# Substitutions in a minibinder against a DUF883 protein

A serine stood at the start of a helix rich in glycine and alanine, offering a hydroxyl group on an otherwise greasy stretch. It belonged to our target, a DUF883 domain-containing protein from Balneolaceae.

The target sequence was: MDEEIINDLNDELEGAIEEGQSMLRNEELQERLEELKTETELLIRKHPIKSVLAGAVTGYLLARLLK

The starting minibinder, 94 residues in four helices, was: SIAPEAYLTMLAIFMAKSGKSDRASYLKGIRSGIVSVRDESDKLKMKLILNVIISDLTSLINDLENDPELSSKQALDRFLKIASKIMIAIREAQ

Co-folded model of the target and the binder:
């Protein structure tokens, strides 16, 4: 494995972690997160969704974004 | 790209799950989709990124199922980092 490729990957992944943490410090995105959490909790109470199905749907949608 | 929305949605679902078993089952579903993409990809960098994500998911799933000392906050913090790496994989696919 080329050491430069591995070093670049590690730098990119560390940057992604910082970017995600920065998003959570943003008040507008925190409010959006709480809104999504509340909507998800209400949906689960009305229509109990098994966690494996939620994961499969999420995985499918991510796979479409990754192709 | 709706990268911030995908990130926040994954977090919201994880936070809405109340137990370690439910969280582990959710992550197993995510992992399955990511494995499928890795197996179909021709790009070395994409396979490397996805392997890191799969490894992180596998470790967190195992700890959710088997580590009584793992707190809910620790699990969320670890998932936040995994979700951030998934967002890099999405950028690489573009």
């Amino acid at each position: 494995m080329d050491e430069e490729i591995i070093n670049d990957l590690n730098d990119e992944l560390e940057g992604a972690i910082e970017e995600g943490q920065s998003m959570l410090r943003n008040e507008e995105l925190q409010e959006r997160l709480e809104e999504l959490k509340t909507e998800t909790e209400l949906l689960i109470r009305k229509h109990p969704i098994k966690s494996v199905l939620a994961g499969a749907v999420t995985g499918y949608l991510l796979a479409r974004l990754l192709k | 790209s709706i990268a911030p929305e995908a990130y926040l949605t994954m977090l919201a679902i994880f936070m809405a799950k109340s137990g370690k078993s439910d969280r582990a089952s959710y992550l197993k579903g995510i992992r399955s989709g990511i494995v499928s993409v890795r197996d179909e990809s021709d790009k070395l960098k994409m396979k490397l990124i996805l392997n890191v994500i799969i490894s992180d998911l596998t470790s967190l799933i195992n700890d959710l199922e088997n580590d009584p000392e793992l707190s809910s906050k620790q699990a969320l913090d670890r998932f936040l980092k995994i979700a951030s790496k998934i967002m890099i994989a999405i950028r690489e696919a573009q």

Every structure and outcome here was computed by a predictive model, not measured in an assay.

At the outset, binder helix 1 lay along the target from G20 to T40, and helix 2 ran from that serine, target S51, to K67. Helices 3 and 4 covered target L9 to L24, with helix 4 also reaching L62 to L66. Each variant was compared with the parent sequence, meaning the best binder up to that point.

## E5→R, A12→V, E40→K and K81→Y

Should these four substitutions be made, the prediction ran, recognition of the target would deteriorate. The variant could not be placed reliably. In the parent sequence, E5 and E40 had formed salt bridges with target R32 and K67, so reversing their charges plausibly turned attraction into repulsion.

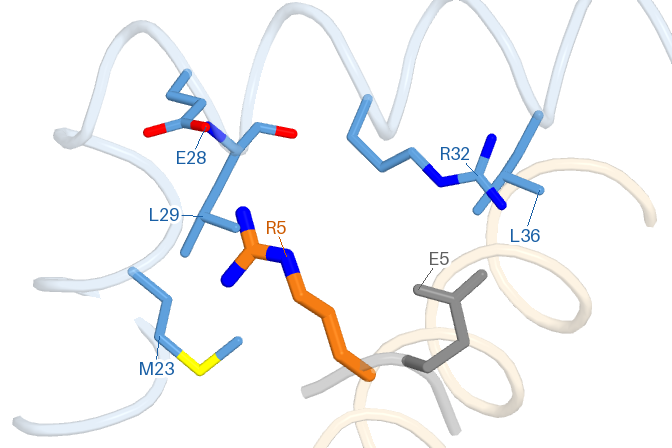
E5→R is overlaid on the earlier pose near target L29, R32 and L36, with the old side chain gray, the new one orange and target residues blue. Throughout, dashed lines are the polar contacts of just the one model drawn; only those that persist from model to model count as bonds in the text.

## I2→P and I34→L

For I2→P with I34→L, the model expected binding to rise sharply. Neither isoleucine had held a steady contact, whereas P2 rested on target L65 and L34 on target L62, although binder P4 left target M23. Covering those leucines probably helped, and both substitutions were carried forward.

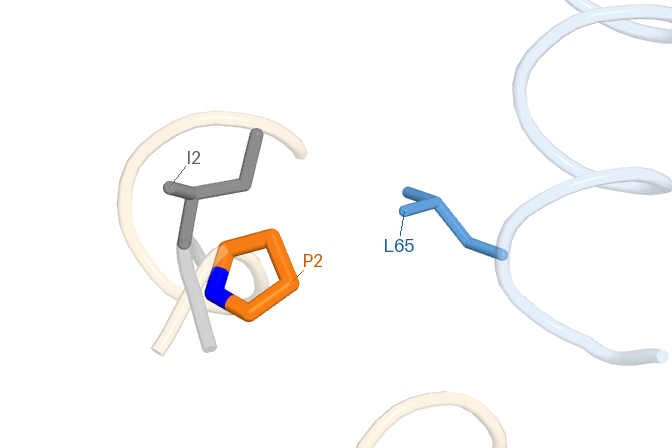
I2→P is shown beside target L65.

## V37→W, K45→H and I88→A

This variant was predicted to bind far less tightly than the parent sequence, and its position was uncertain. V37 had touched target A63 and L66, K45 had paired with target E12, and I88 had covered target E12 and A16. Crowding, a lost charge pair or a cavity could each have contributed.

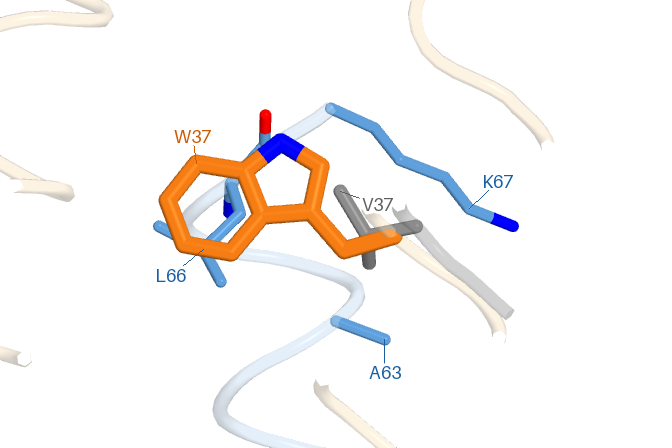
V37→W is overlaid on the earlier pose near target A63, L66 and K67.

## Y7→F, K17→F and V52→I

As a result of these substitutions, predicted affinity was gained. F17 gave up lysine's hydrogen bond to target S51 but lay against I44, S51 and A54. I52 reached target L9 as well as L13, while F7 lost tyrosine's hydrogen bond to the target G20 backbone. Added nonpolar packing apparently outweighed the lost bonds, and all three joined the parent sequence.

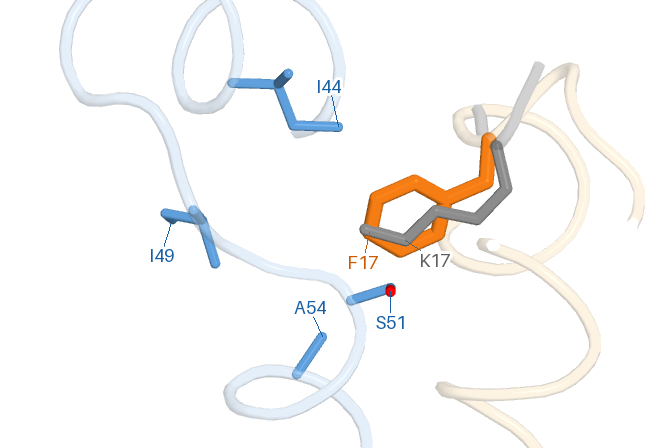
K17→F is shown among target I44, I49, S51 and A54.

## D22→S and S36→W

The form with D22→S and S36→W was modelled to grip the target about as tightly, and was not kept. S22 still bonded to target S51, now through backbone, and W36 leaned on target A63 and K67. Extra contact brought no evident benefit.

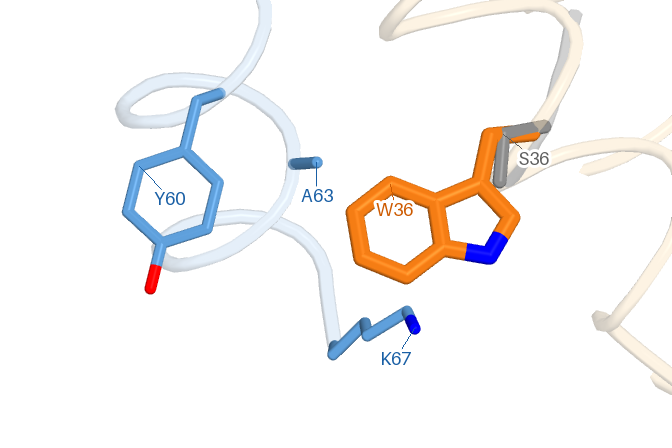
S36→W is shown with target Y60, A63 and K67.

## E40→V and S84→D

Applied to the parent sequence, this pair strongly disfavored predicted binding. V40 lost the salt bridge to target K67. D84 stayed against target A16 and I17, where a carboxylate probably paid for shedding water without finding a positive partner.

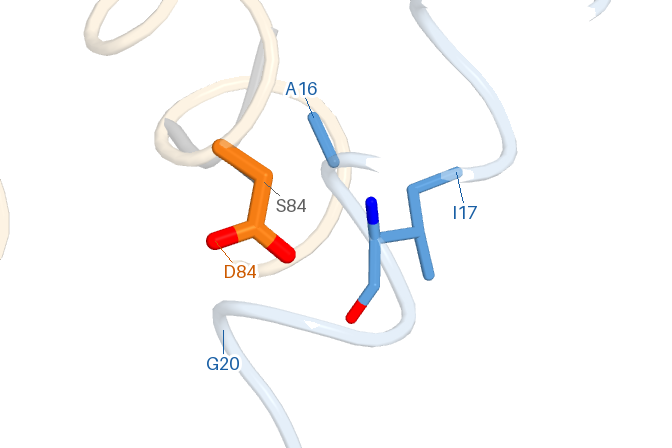
S84→D is shown with target A16, I17 and G20.

## F7→W, I13→Y and S25→M

With these substitutions made, recognition was expected to deteriorate badly. W7 added target L24, Y13 settled against target T40 and A54, and M25 added target V52. Meanwhile binder L11 lost target L24 and L33, so the extra bulk may have disturbed how helix 1 sat.

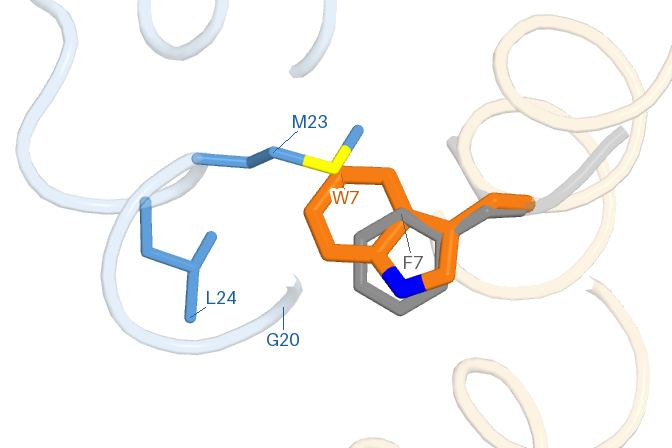
F7→W is shown with target G20, M23 and L24.

## T9→F and M46→Y

For T9→F with M46→Y, the model expected binding to fall. Both old residues had only grazed the target. F9 now met target T58, and Y46 hydrogen-bonded to the target L66 backbone, while binder I88 left target L13. These contacts did not readily explain the decline.

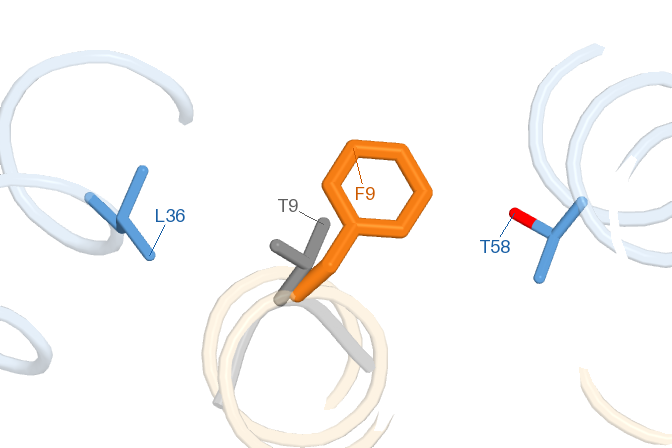
T9→F is shown with target L36 and T58.

## Y26→H, E92→F and A93→Y

This variant was predicted to bind much less tightly than the parent sequence. H26 bonded to the target G55 backbone but lost T58, and Y93 lost alanine's contact with target L66. F92 removed a like charge near target E12, yet that relief apparently could not offset the poorer packing.

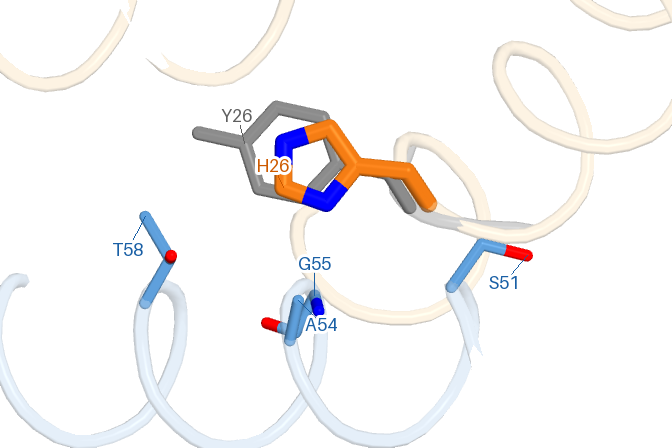
Y26→H is shown with target S51, A54, G55 and T58.

## S25→A, S36→D and V37→I

Through these substitutions, computed affinity was neither gained nor lost, so the parent sequence stood. A25 still touched target S51, I37 kept valine's contacts with target A63, L66 and K67, and D36 gave up only a glancing touch on target K67.

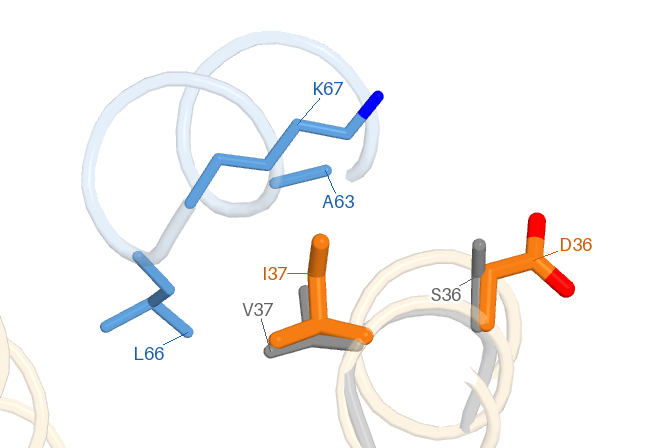
V37→I and S36→D are shown with target A63, L66 and K67.

## F17→H, V37→F, I49→F and S84→Y

This form was modelled to grip the target far less tightly, with no dependable arrangement. Aromatic rings replaced smaller residues that had faced target A63, L9 and A16, respectively, and may not have fitted. H17 also offered a more polar ring where phenylalanine had covered target I44.

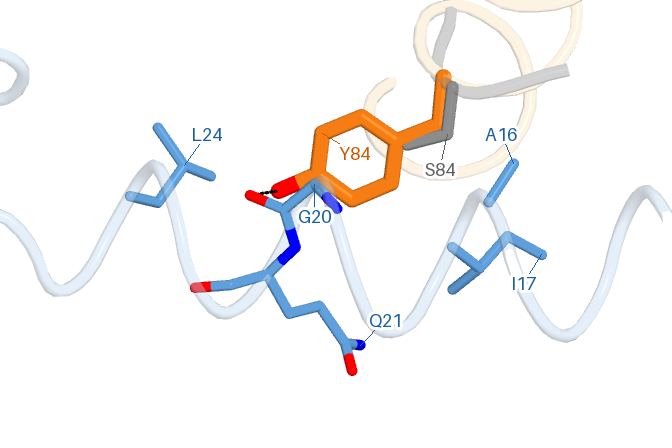
S84→Y is shown with target A16, I17, G20, Q21 and L24.

## Y26→F and G33→A

Applied to the parent sequence, this pair was about neutral for predicted binding and was not kept. F26 covered target A54, G55 and T58 as tyrosine had, suggesting that the hydroxyl was dispensable. A33 rested on target G59, which glycine had only brushed.

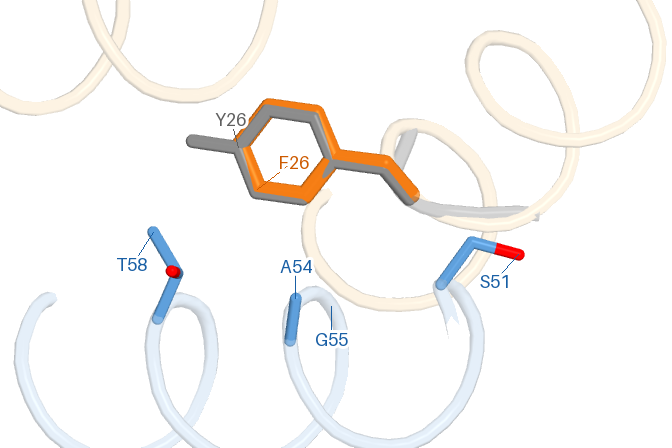
Y26→F is shown with target S51, A54, G55 and T58.

## F7→R and I13→V

Were these substitutions made, the model indicated, recognition would deteriorate severely. No trustworthy complex emerged. F7 had lain on target G20 and M23, an uncharged patch probably ill suited to arginine, though shortening the lightly engaged binder I13 may also have mattered.

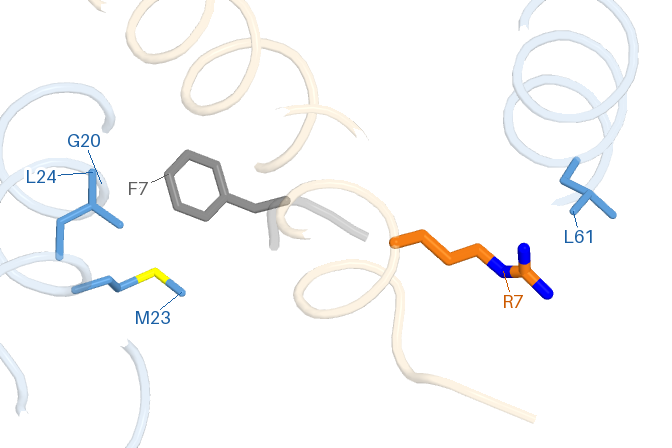
F7→R is overlaid on the earlier pose near target G20, M23, L24 and L61.

## F7→Y, Y26→F, L80→V and I88→F

For these substitutions, the model expected binding to rise, and all four were carried forward. Y7 regained the hydrogen bond to the target G20 backbone, while F26 and V80 kept their predecessors' partners. F88 laid a broader side chain on target E12, L13 and A16. That ring and the restored bond were plausible contributors, but neither was tested alone.

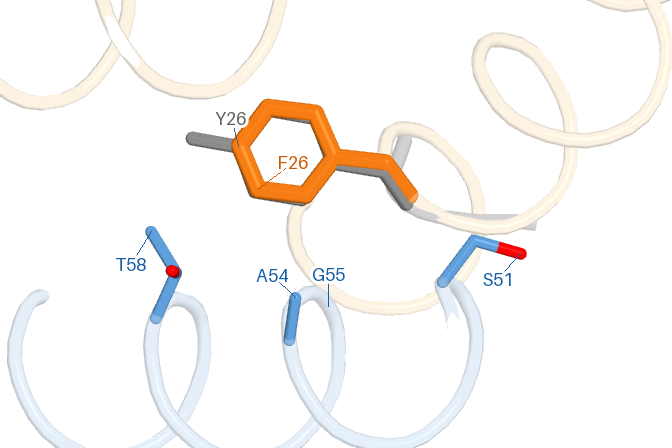
Y26→F is shown beside target S51, A54, G55 and T58.

## P4→I, S25→Q, G29→Y and R91→K

This variant was predicted to bind far less tightly than the parent sequence. I4 met target M23 and K91 kept the salt bridge to target E19, but Q25 left target S51. Y29 pressed on target S51 and A54, while binder P2 and M10 lost target L65 and L62. A ring in glycine's place may have shifted the helices.

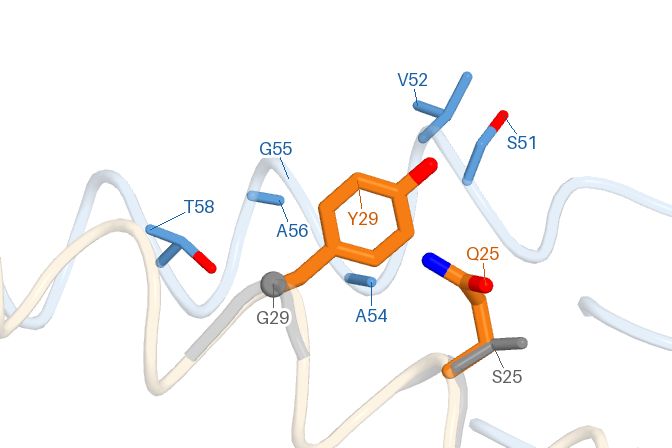
G29→Y and S25→Q are shown with target S51, A54, G55 and T58.

## L8→D, F17→Y, K85→L and R91→G

As a result of these substitutions, much predicted affinity was lost. D8 paired with target R32, but binder E5 lost its own bridge there, and G91 abandoned target E19. Y17 added a bond to the target I49 backbone, and L85 kept lysine's contacts. Lost charge pairs and the weak helix preference of glycine and aspartate were possible causes.

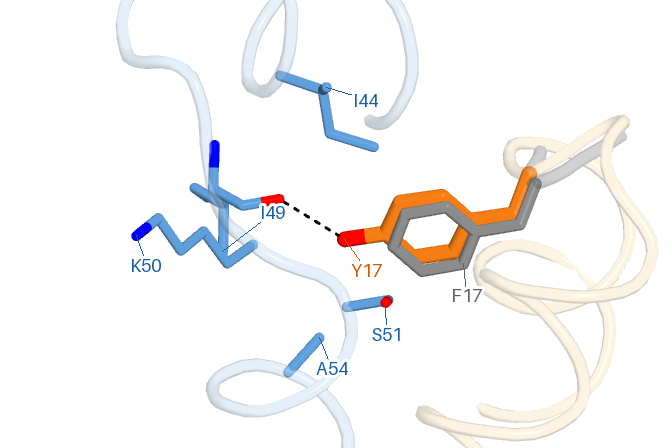
F17→Y is shown with target I44, I49, S51 and A54.

## A12→T, E40→Q and I90→L

This form was modelled to grip the target less tightly. T12 lost target K37, Q40 traded the salt bridge with target K67 for contact with L66, and L90 slid from target L66 toward L61 and R64. Binder E5 also lost target R32, so weaker charge pairing may have contributed.

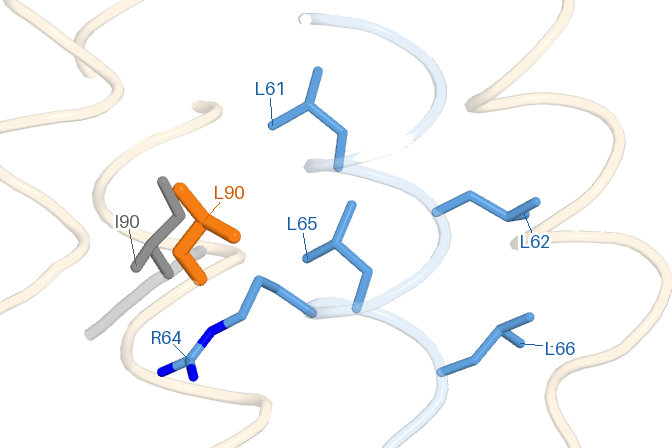
I90→L is shown with target L61, R64, L65 and L66.

## F26→N, I49→E, I86→V and A93→L

Applied to the parent sequence, this set heavily disfavored predicted binding and left the docking unresolved. F26 had covered target A54, G55 and T58, while binder I49, I86 and A93 had met target L9, L62 and L66. Polar N26 and charged E49 probably suited those surfaces poorly.

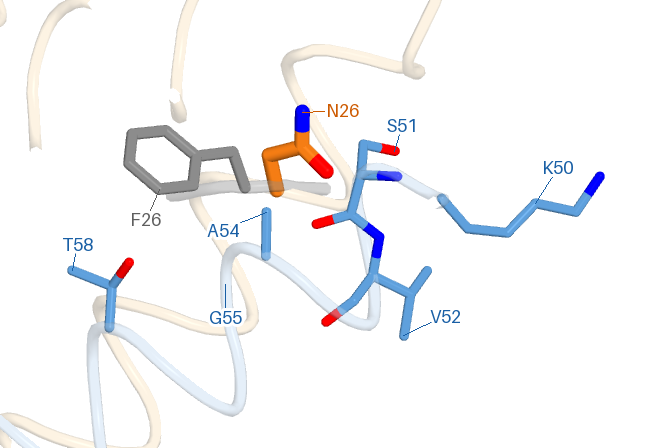
F26→N is overlaid on the earlier pose near target A54, G55 and T58.

## E5→Y, F17→N, F26→S and S84→K

With these substitutions made, recognition was expected to deteriorate greatly, and the binder could not be positioned with confidence. The variant removed the acid facing target R32 and the rings around target A54, and put a charge where serine had met target I17. Any of these could have been costly.

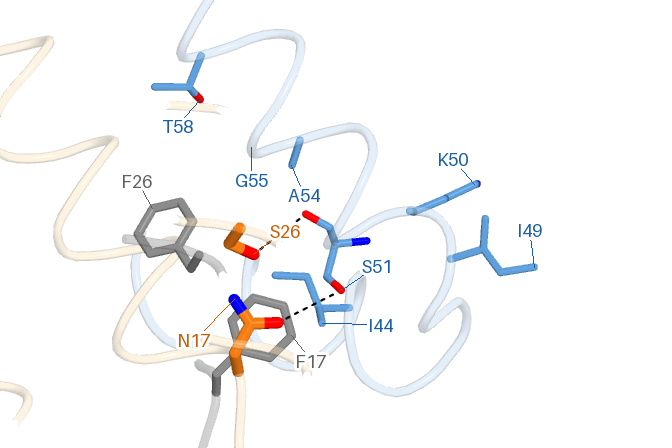
F17→N and F26→S are shown with target I44, S51, A54 and T58.

## What the predictions favored

The best design overall carried I2→P, K17→F, Y26→F, I34→L, V52→I, L80→V and I88→F, and its predicted binding was far better than that of the start.

Its sequence was: SPAPEAYLTMLAIFMAFSGKSDRASFLKGIRSGLVSVRDESDKLKMKLILNIIISDLTSLINDLENDPELSSKQALDRFVKIASKIMFAIREAQ

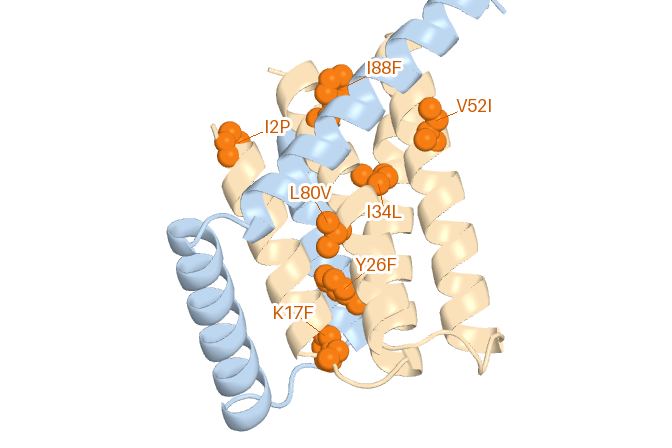
The whole final complex is shown with the target pale blue, the binder pale orange and the side chains that differ from the start as orange spheres.

So what did this target want? Because substitutions came in groups, each preference remained an inference. The predictions favored aromatic rings over the target's small residues: binder Y7 on target G20, F17 and F26 around target A54, and F88 by target A16. They favored moderately sized nonpolar side chains against the target's leucines, at binder positions 2, 34, 37, 49, 52 and 90. They also favored keeping binder E5, E40, K45 and R91 paired with target R32, K67, E12 and E19, respectively.

Modest changes at binder positions 22, 25 and 37 were tolerated, as were very different residues at 36. The predictions argued against losing the acid at 40, placing charge at 7 or 49, exchanging the rings at 17 and 26 for smaller polar groups, and forcing bulk into 29 or 37. At 84, they favored a small, uncharged side chain.